User: The target is a cold shock domain-containing protein from Chitinophagaceae.

Target sequence: MRKGVVSYFNSGKGFGFIEDHENGRRLFVHQSSADLMLQEGLEVFFESERGPKGYTAVHVSGSKPQEIQ

Starting nanobody, numbered sequentially: QVQLQESGGGLVQAGDSLRLSCTTSGSLSSIYAVGWFRQAPGEEREFGASIFWNGVTLYADSVKGRFTISRDNAKNTVYLQMNSLKAEDTAVYYCAAILLANMFNADEYDYWGQGTQVTVSS

A model of the two together, with the target as the first chain:
Amino acid sequence: MRKGVVSYFNSGKGFGFIEDHENGRRLFVHQSSADLMLQEGLEVFFESERGPKGYTAVHVSGSKPQEIQ
Amino acid sequence: QVQLQESGGGLVQAGDSLRLSCTTSGSLSSIYAVGWFRQAPGEEREFGASIFWNGVTLYADSVKGRFTISRDNAKNTVYLQMNSLKAEDTAVYYCAAILLANMFNADEYDYWGQGTQVTVSS
Repeated sequence: MRKGVVSYFNSGKGFGFIEDHENGRRLFVHQSSADLMLQEGLEVFFESERGPKGYTAVHVSGSKPQEIQ
Repeated sequence: QVQLQESGGGLVQAGDSLRLSCTTSGSLSSIYAVGWFRQAPGEEREFGASIFWNGVTLYADSVKGRFTISRDNAKNTVYLQMNSLKAEDTAVYYCAAILLANMFNADEYDYWGQGTQVTVSS
């Protein structure tokens, strides 16, 4: 599980970028991979995947997975 | 293309503060992101902090709470305020940029300054 911030989000097209707080790397993100509405400045947790066009964020969430639902 | 020039490095004592500056050759309005990285002798370059076109900031855990990144658009300058410096902060500090025109094609920072030495003695 990685942490980062949404640096750019195009609400009309449903995509943006997440910046990884550990290494400063940029990842592409689509709204369909997130369990919350994405917006610029939002801190998120995610998994990193290497795709044909670069790094992609998947399983994007607004909070750490925690027990008790 | 953009040129980046760091300044403000030097020799300080542990616990001191120091402010680095990164001056860009063009307007910050043409820049998507400016980041600060550092490299100690014999080590890989390490991410420190970034500021984005919309004012969003990002910090590595090793510096969060002690370092603050900010910008002055009128001076085309990004600052790294470093407080509570430790010997472990000794490194060459580089600023780097991603141009707005390259934001969809860049996975990493494309343009780099020459670096400024920060030395923290105990």

All structures and binding effects here are computed, not measured.

The first trial is Y32N with Y109H. The binder's Y32 hydrogen-bonds to target S7 and packs against target Y8 and R26; its Y109 grazes target G24. Is the pair worth keeping?

Expert: No, predicted binding falls sharply, and no reliable pose emerges. Losing the ring against target Y8 may matter, though the two substitutions cannot be separated.

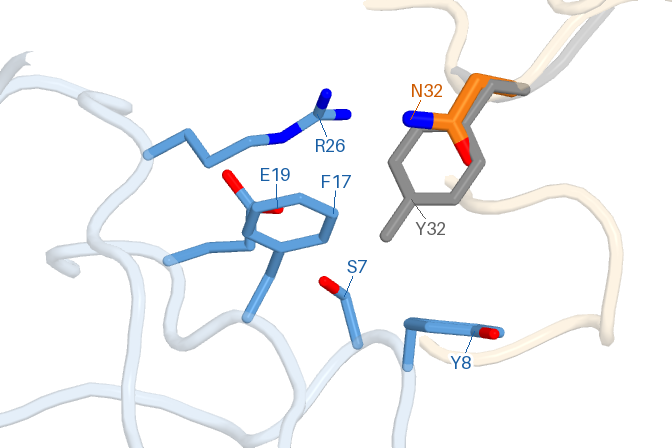
Y32N overlaid on the earlier pose near target S7, Y8 and R26, with the old side chain gray, the new orange and the target blue. Here and below, any dashes link polar atoms that lie close in one sampled model; the discussion ignores those that don't recur across predictions.

User: Consider Y59L with A106R. Y59 brushes target H21, and A106 makes a backbone hydrogen bond with target R26. Do they raise, lower or preserve binding?

Expert: They lower predicted binding. The R26 bond survives and L59 gains a backbone bond with H21, but binder V56 leaves target G41. Arginine beside the positively charged R26 may be unfavorable.

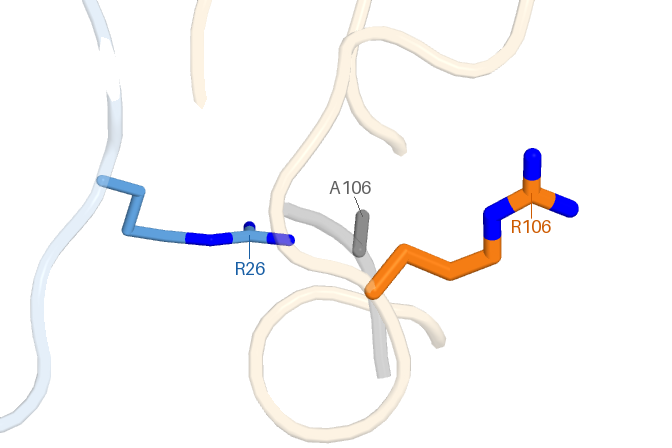
A106R beside target R26.

User: Rate Y32F, N102G and M103F. Y32 contacts target S7, Y8 and R26, and N102 has no stable partner. M103 packs against Y8 and forms a backbone bond with R26.

Expert: Very harmful, most likely: the complex cannot be modelled with confidence. Glycine could loosen CDR3, or a rigid ring could fit poorly where methionine bends.

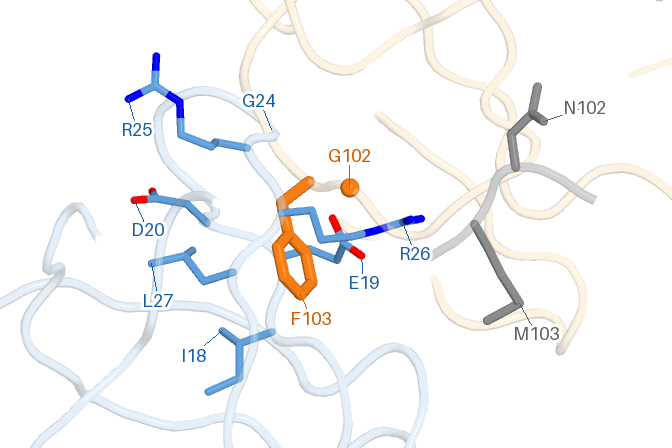
M103F and N102G overlaid on the earlier pose near target E19, R25 and R26.

User: Next are F52Y, F104T and D107T. F52 rests on target S7 and E19, F104 on target Y8, F15 and F17, and D107 skims target R26, R50 and G54. Where does this variant land?

Expert: Far below the baseline in predicted binding, with no dependable pose. Threonine is probably too small and polar to cover that aromatic patch, though the other substitutions may contribute.

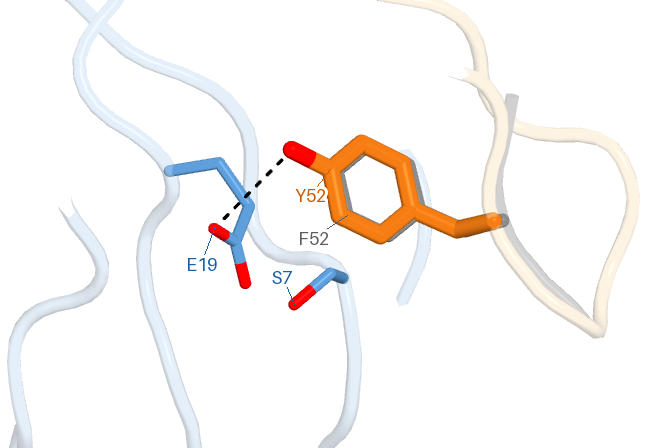
F52Y beside target S7 and E19.

User: Do F52I and F104L, replacing the rings on target S7 and E19 and on the aromatic patch, improve binding?

Expert: No, predicted binding is much worse and the placement uncertain. Both remain hydrophobic, so at least one site seems to need a ring's size or flat face.

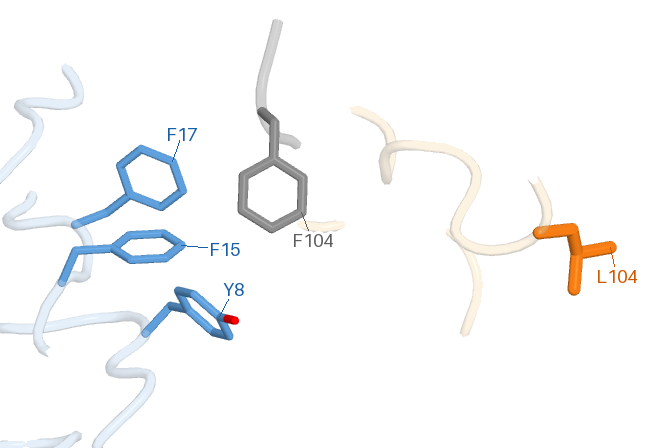
F104L overlaid on the earlier pose near target Y8, F15 and F17.

User: Suppose F52G, L58F and D107E are introduced. F52 covers target S7 and E19, L58 lies against target V5, E19, D20 and H21, and D107 is peripheral. What happens?

Expert: Binding is expected to weaken greatly, and no convincing pose appears. Glycine removes the packing at 52, while phenylalanine may crowd position 58.

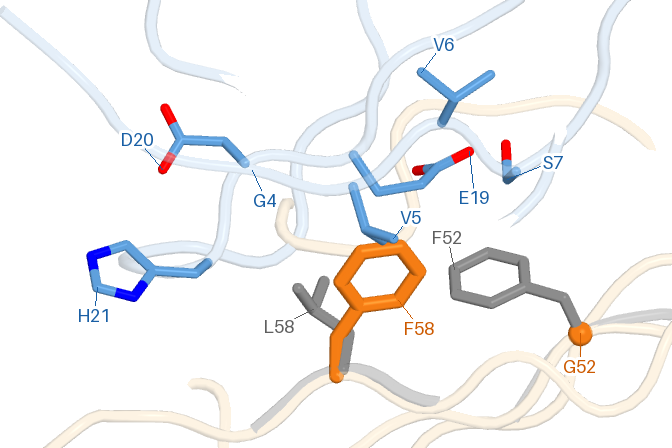
L58F and F52G overlaid on the earlier pose near target V5, S7, E19 and H21.

User: Would S30D, A106S and E108N be worth keeping? S30 and E108 have no lasting contacts, and A106 has its backbone bond with target R26.

Expert: Yes, predicted binding improves, and this becomes the baseline. S106 keeps the bond, N108 brushes R26, and binder I98 now packs against it; D30 stays free. The I98 contact also appears with Y59L and A106R, so the contacts do not clearly explain the gain.

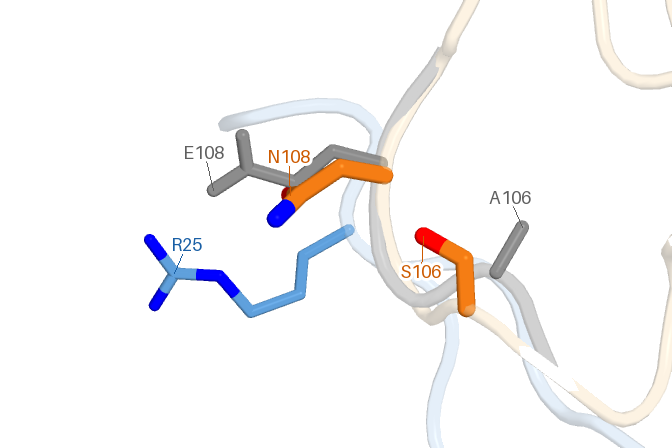
A106S and E108N near target R25.

User: Consider Y32Q with D107M. Y32 now hydrogen-bonds to target S7 and E19 and packs against Y8; D107 lightly touches target R26, G54 and Y55. Which way does binding move?

Expert: Steeply down in the prediction, without a trustworthy pose. Glutamine can hydrogen-bond but has no ring, which again suggests that packing matters at 32. D107M may also cost something.

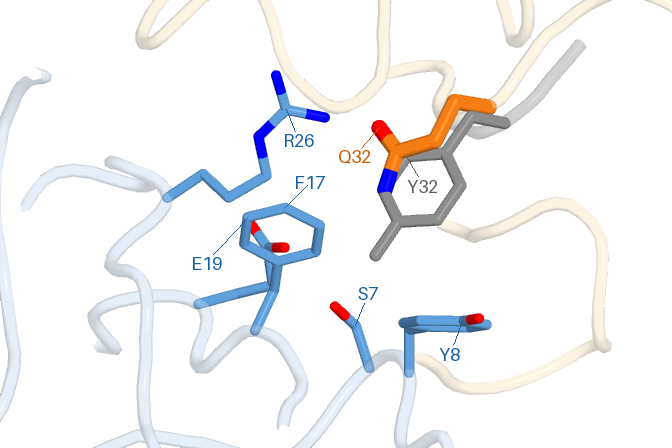
Y32Q near target S7, Y8 and E19.

User: Rate Y32F with W53Y. Y32 contacts target S7, Y8 and E19; W53 hydrogen-bonds to the S7 backbone and leans on target E40.

Expert: Beneficial, most likely, and both join the baseline. F32 packs against S7 and Y8, so the hydroxyl appears dispensable. Y53 gives up the S7 bond but packs against Y8 and hydrogen-bonds to E40, whose carboxylate plausibly suits a hydroxyl. The earlier loss involving Y32F therefore probably stems from N102G or M103F.

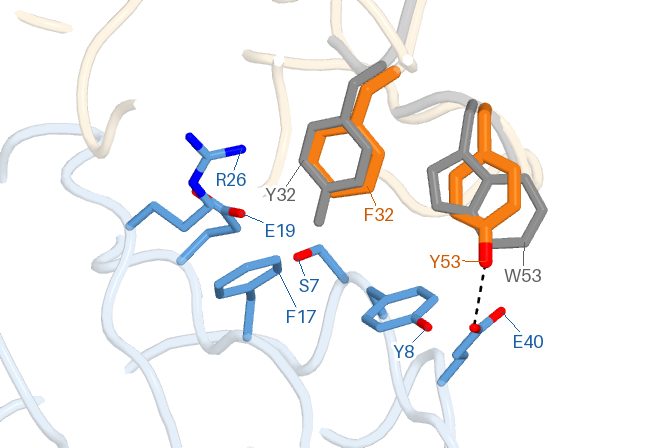
Y32F and W53Y near target S7, Y8 and E40.

User: Where do F32L, N102V and S106R land? F32 sits on target S7 and Y8, N102 grazes target R26, and S106 has the backbone bond with R26.

Expert: Far below the baseline, by prediction, with the pose unresolved. Ring loss at 32 and arginine beside R26 are both plausible causes.

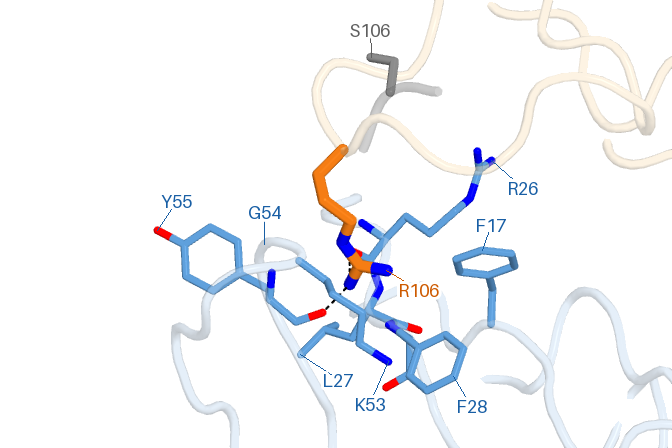
S106R near target R26, K53 and Y55.

User: Do N54F and D107V improve binding? N54 hydrogen-bonds to the target's S7 backbone and E40, while D107 skims target R25, R26, G54 and Y55.

Expert: No, they make predicted binding much worse. F54 packs against Y8 and E40 but cannot make asparagine's bonds, and binder Y53 loses its E40 bond too. V107 grazes target R26 and K53. A new salt bridge from binder D61 to target K3 apparently cannot compensate.

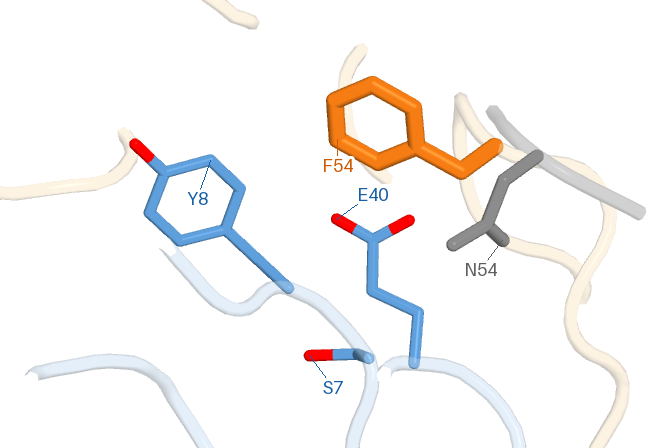
N54F near target S7, Y8 and E40.

User: Suppose T57A, L58V and Y59V go in. T57 brushes target V5, L58 packs against target V5, E19 and H21, and Y59 grazes H21. What happens?

Expert: Binding would probably weaken. A57 loses contact, while the valines keep the same partners. Binder D61 trades its H21 hydrogen bond for a K3 salt bridge, and binder S50 and Y109 gain bonds to E19. The contacts leave the decline unexplained; smaller side chains may pack less snugly.

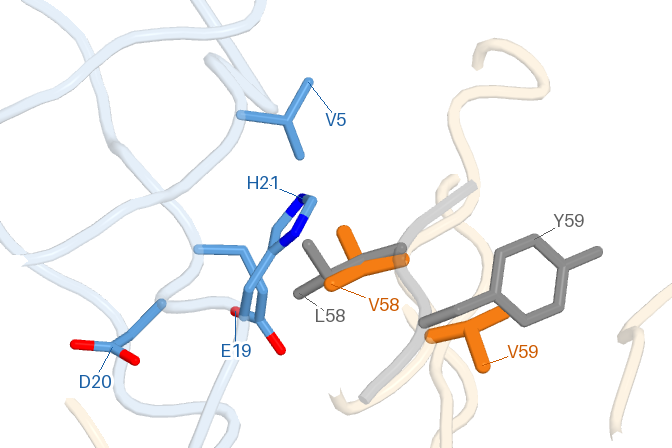
L58V and Y59V near target V5, E19 and H21.

User: Would F32I, D107G and Y109F be worth adopting? F32 lies on target S7 and Y8; D107 and Y109 only skim the target, around R26 and G24 respectively.

Expert: No, predicted binding drops heavily, and no pose is convincing. Isoleucine may be a poor stand-in for the ring, and glycine may unsettle CDR3.

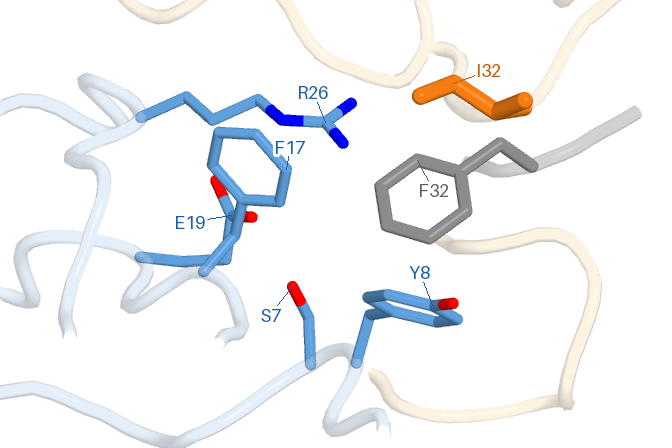
F32I near target S7 and Y8.

User: Consider Y53W with S106A, both reversions. Y53 packs against target Y8 and bonds to E40; S106 has the backbone bond with target R26. What is the effect?

Expert: Predicted binding is lower. W53 regains the S7 backbone bond but only packs against E40. A106 keeps the R26 bond, and binder D61 loses its bond to target H21. Tyrosine may suit 53 better, though serine could also be helping.

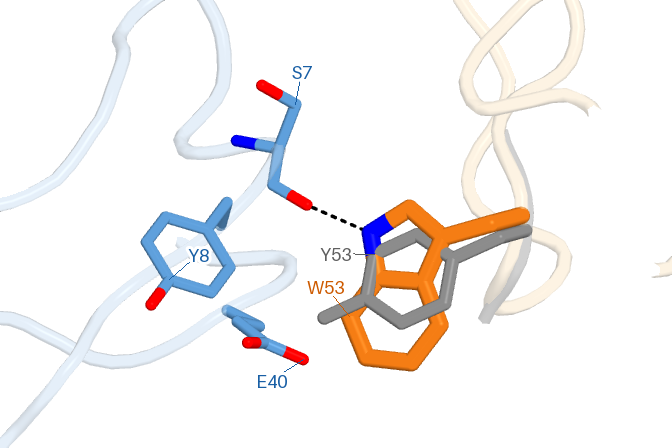
Y53W near target S7, Y8 and E40.

User: Rate Y53W with N108G. Y53 contacts target Y8 and E40, and N108 brushes target R26.

Expert: Very harmful, most likely. W53 makes the same trade, G108 still brushes R26, and binder N54 loses its S7 backbone bond. That loss, or a more flexible CDR3, could explain the steeper fall.

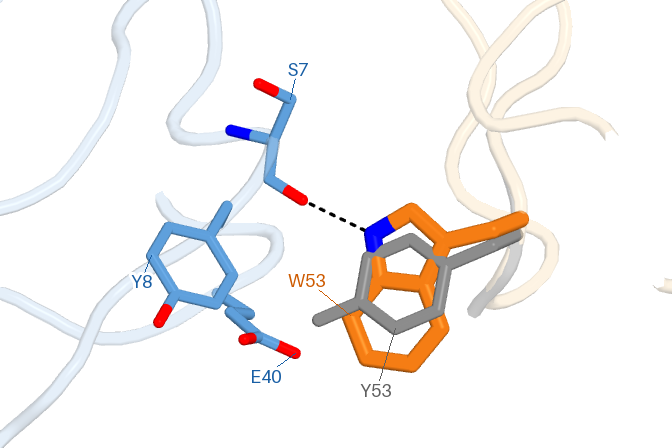
Y53W beside target S7, Y8 and E40.

User: Where do F52D, Y59H and F104K land? F52 covers target S7 and E19, Y59 grazes target H21, and F104 covers the aromatic patch.

Expert: Far below the baseline in predicted binding, with no credible pose. Aspartate likely repels E19, and lysine puts a charge on a hydrophobic surface.

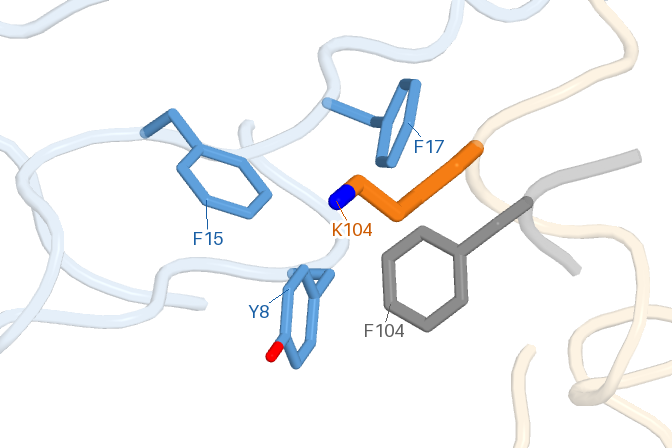
F104K near target Y8, F15 and F17.

User: Which design is best overall, and what does this target want?

Expert: The best carries S30D, Y32F, W53Y, A106S and E108N. It is predicted to bind far better than the start, with a confidently modelled interface.

Final sequence: QVQLQESGGGLVQAGDSLRLSCTTSGSLSDIFAVGWFRQAPGEEREFGASIFYNGVTLYADSVKGRFTISRDNAKNTVYLQMNSLKAEDTAVYYCAAILLANMFNSDNYDYWGQGTQVTVSS

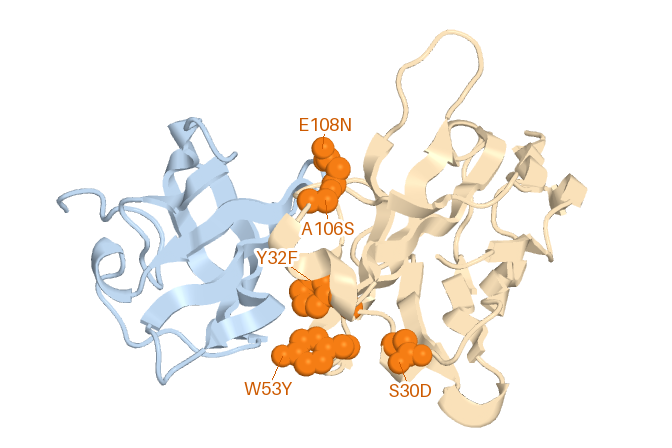
The final complex, with the target pale blue, the binder pale orange and side chains differing from the start as orange spheres.

The predictions favor aromatic packing: binder F104 on target Y8, F15 and F17, with flexible M103 alongside, F32 on S7 and Y8, and F52 on S7 and E19. They favor hydrogen-bonding side chains, Y53 and N54, facing target E40, and a small residue at 106, whose bond with R26 needs no long side chain. Binder F47, V56 and L58 add hydrophobic packing along target V5 and H21.

They disfavor losing the rings at 32, 52 or 104, a hydrophobe at 54, arginine at 106, and new glycines in CDR3. Every variant replacing D107 also scores far worse, despite its light contacts. Since substitutions always come in groups, each of these preferences is an inference.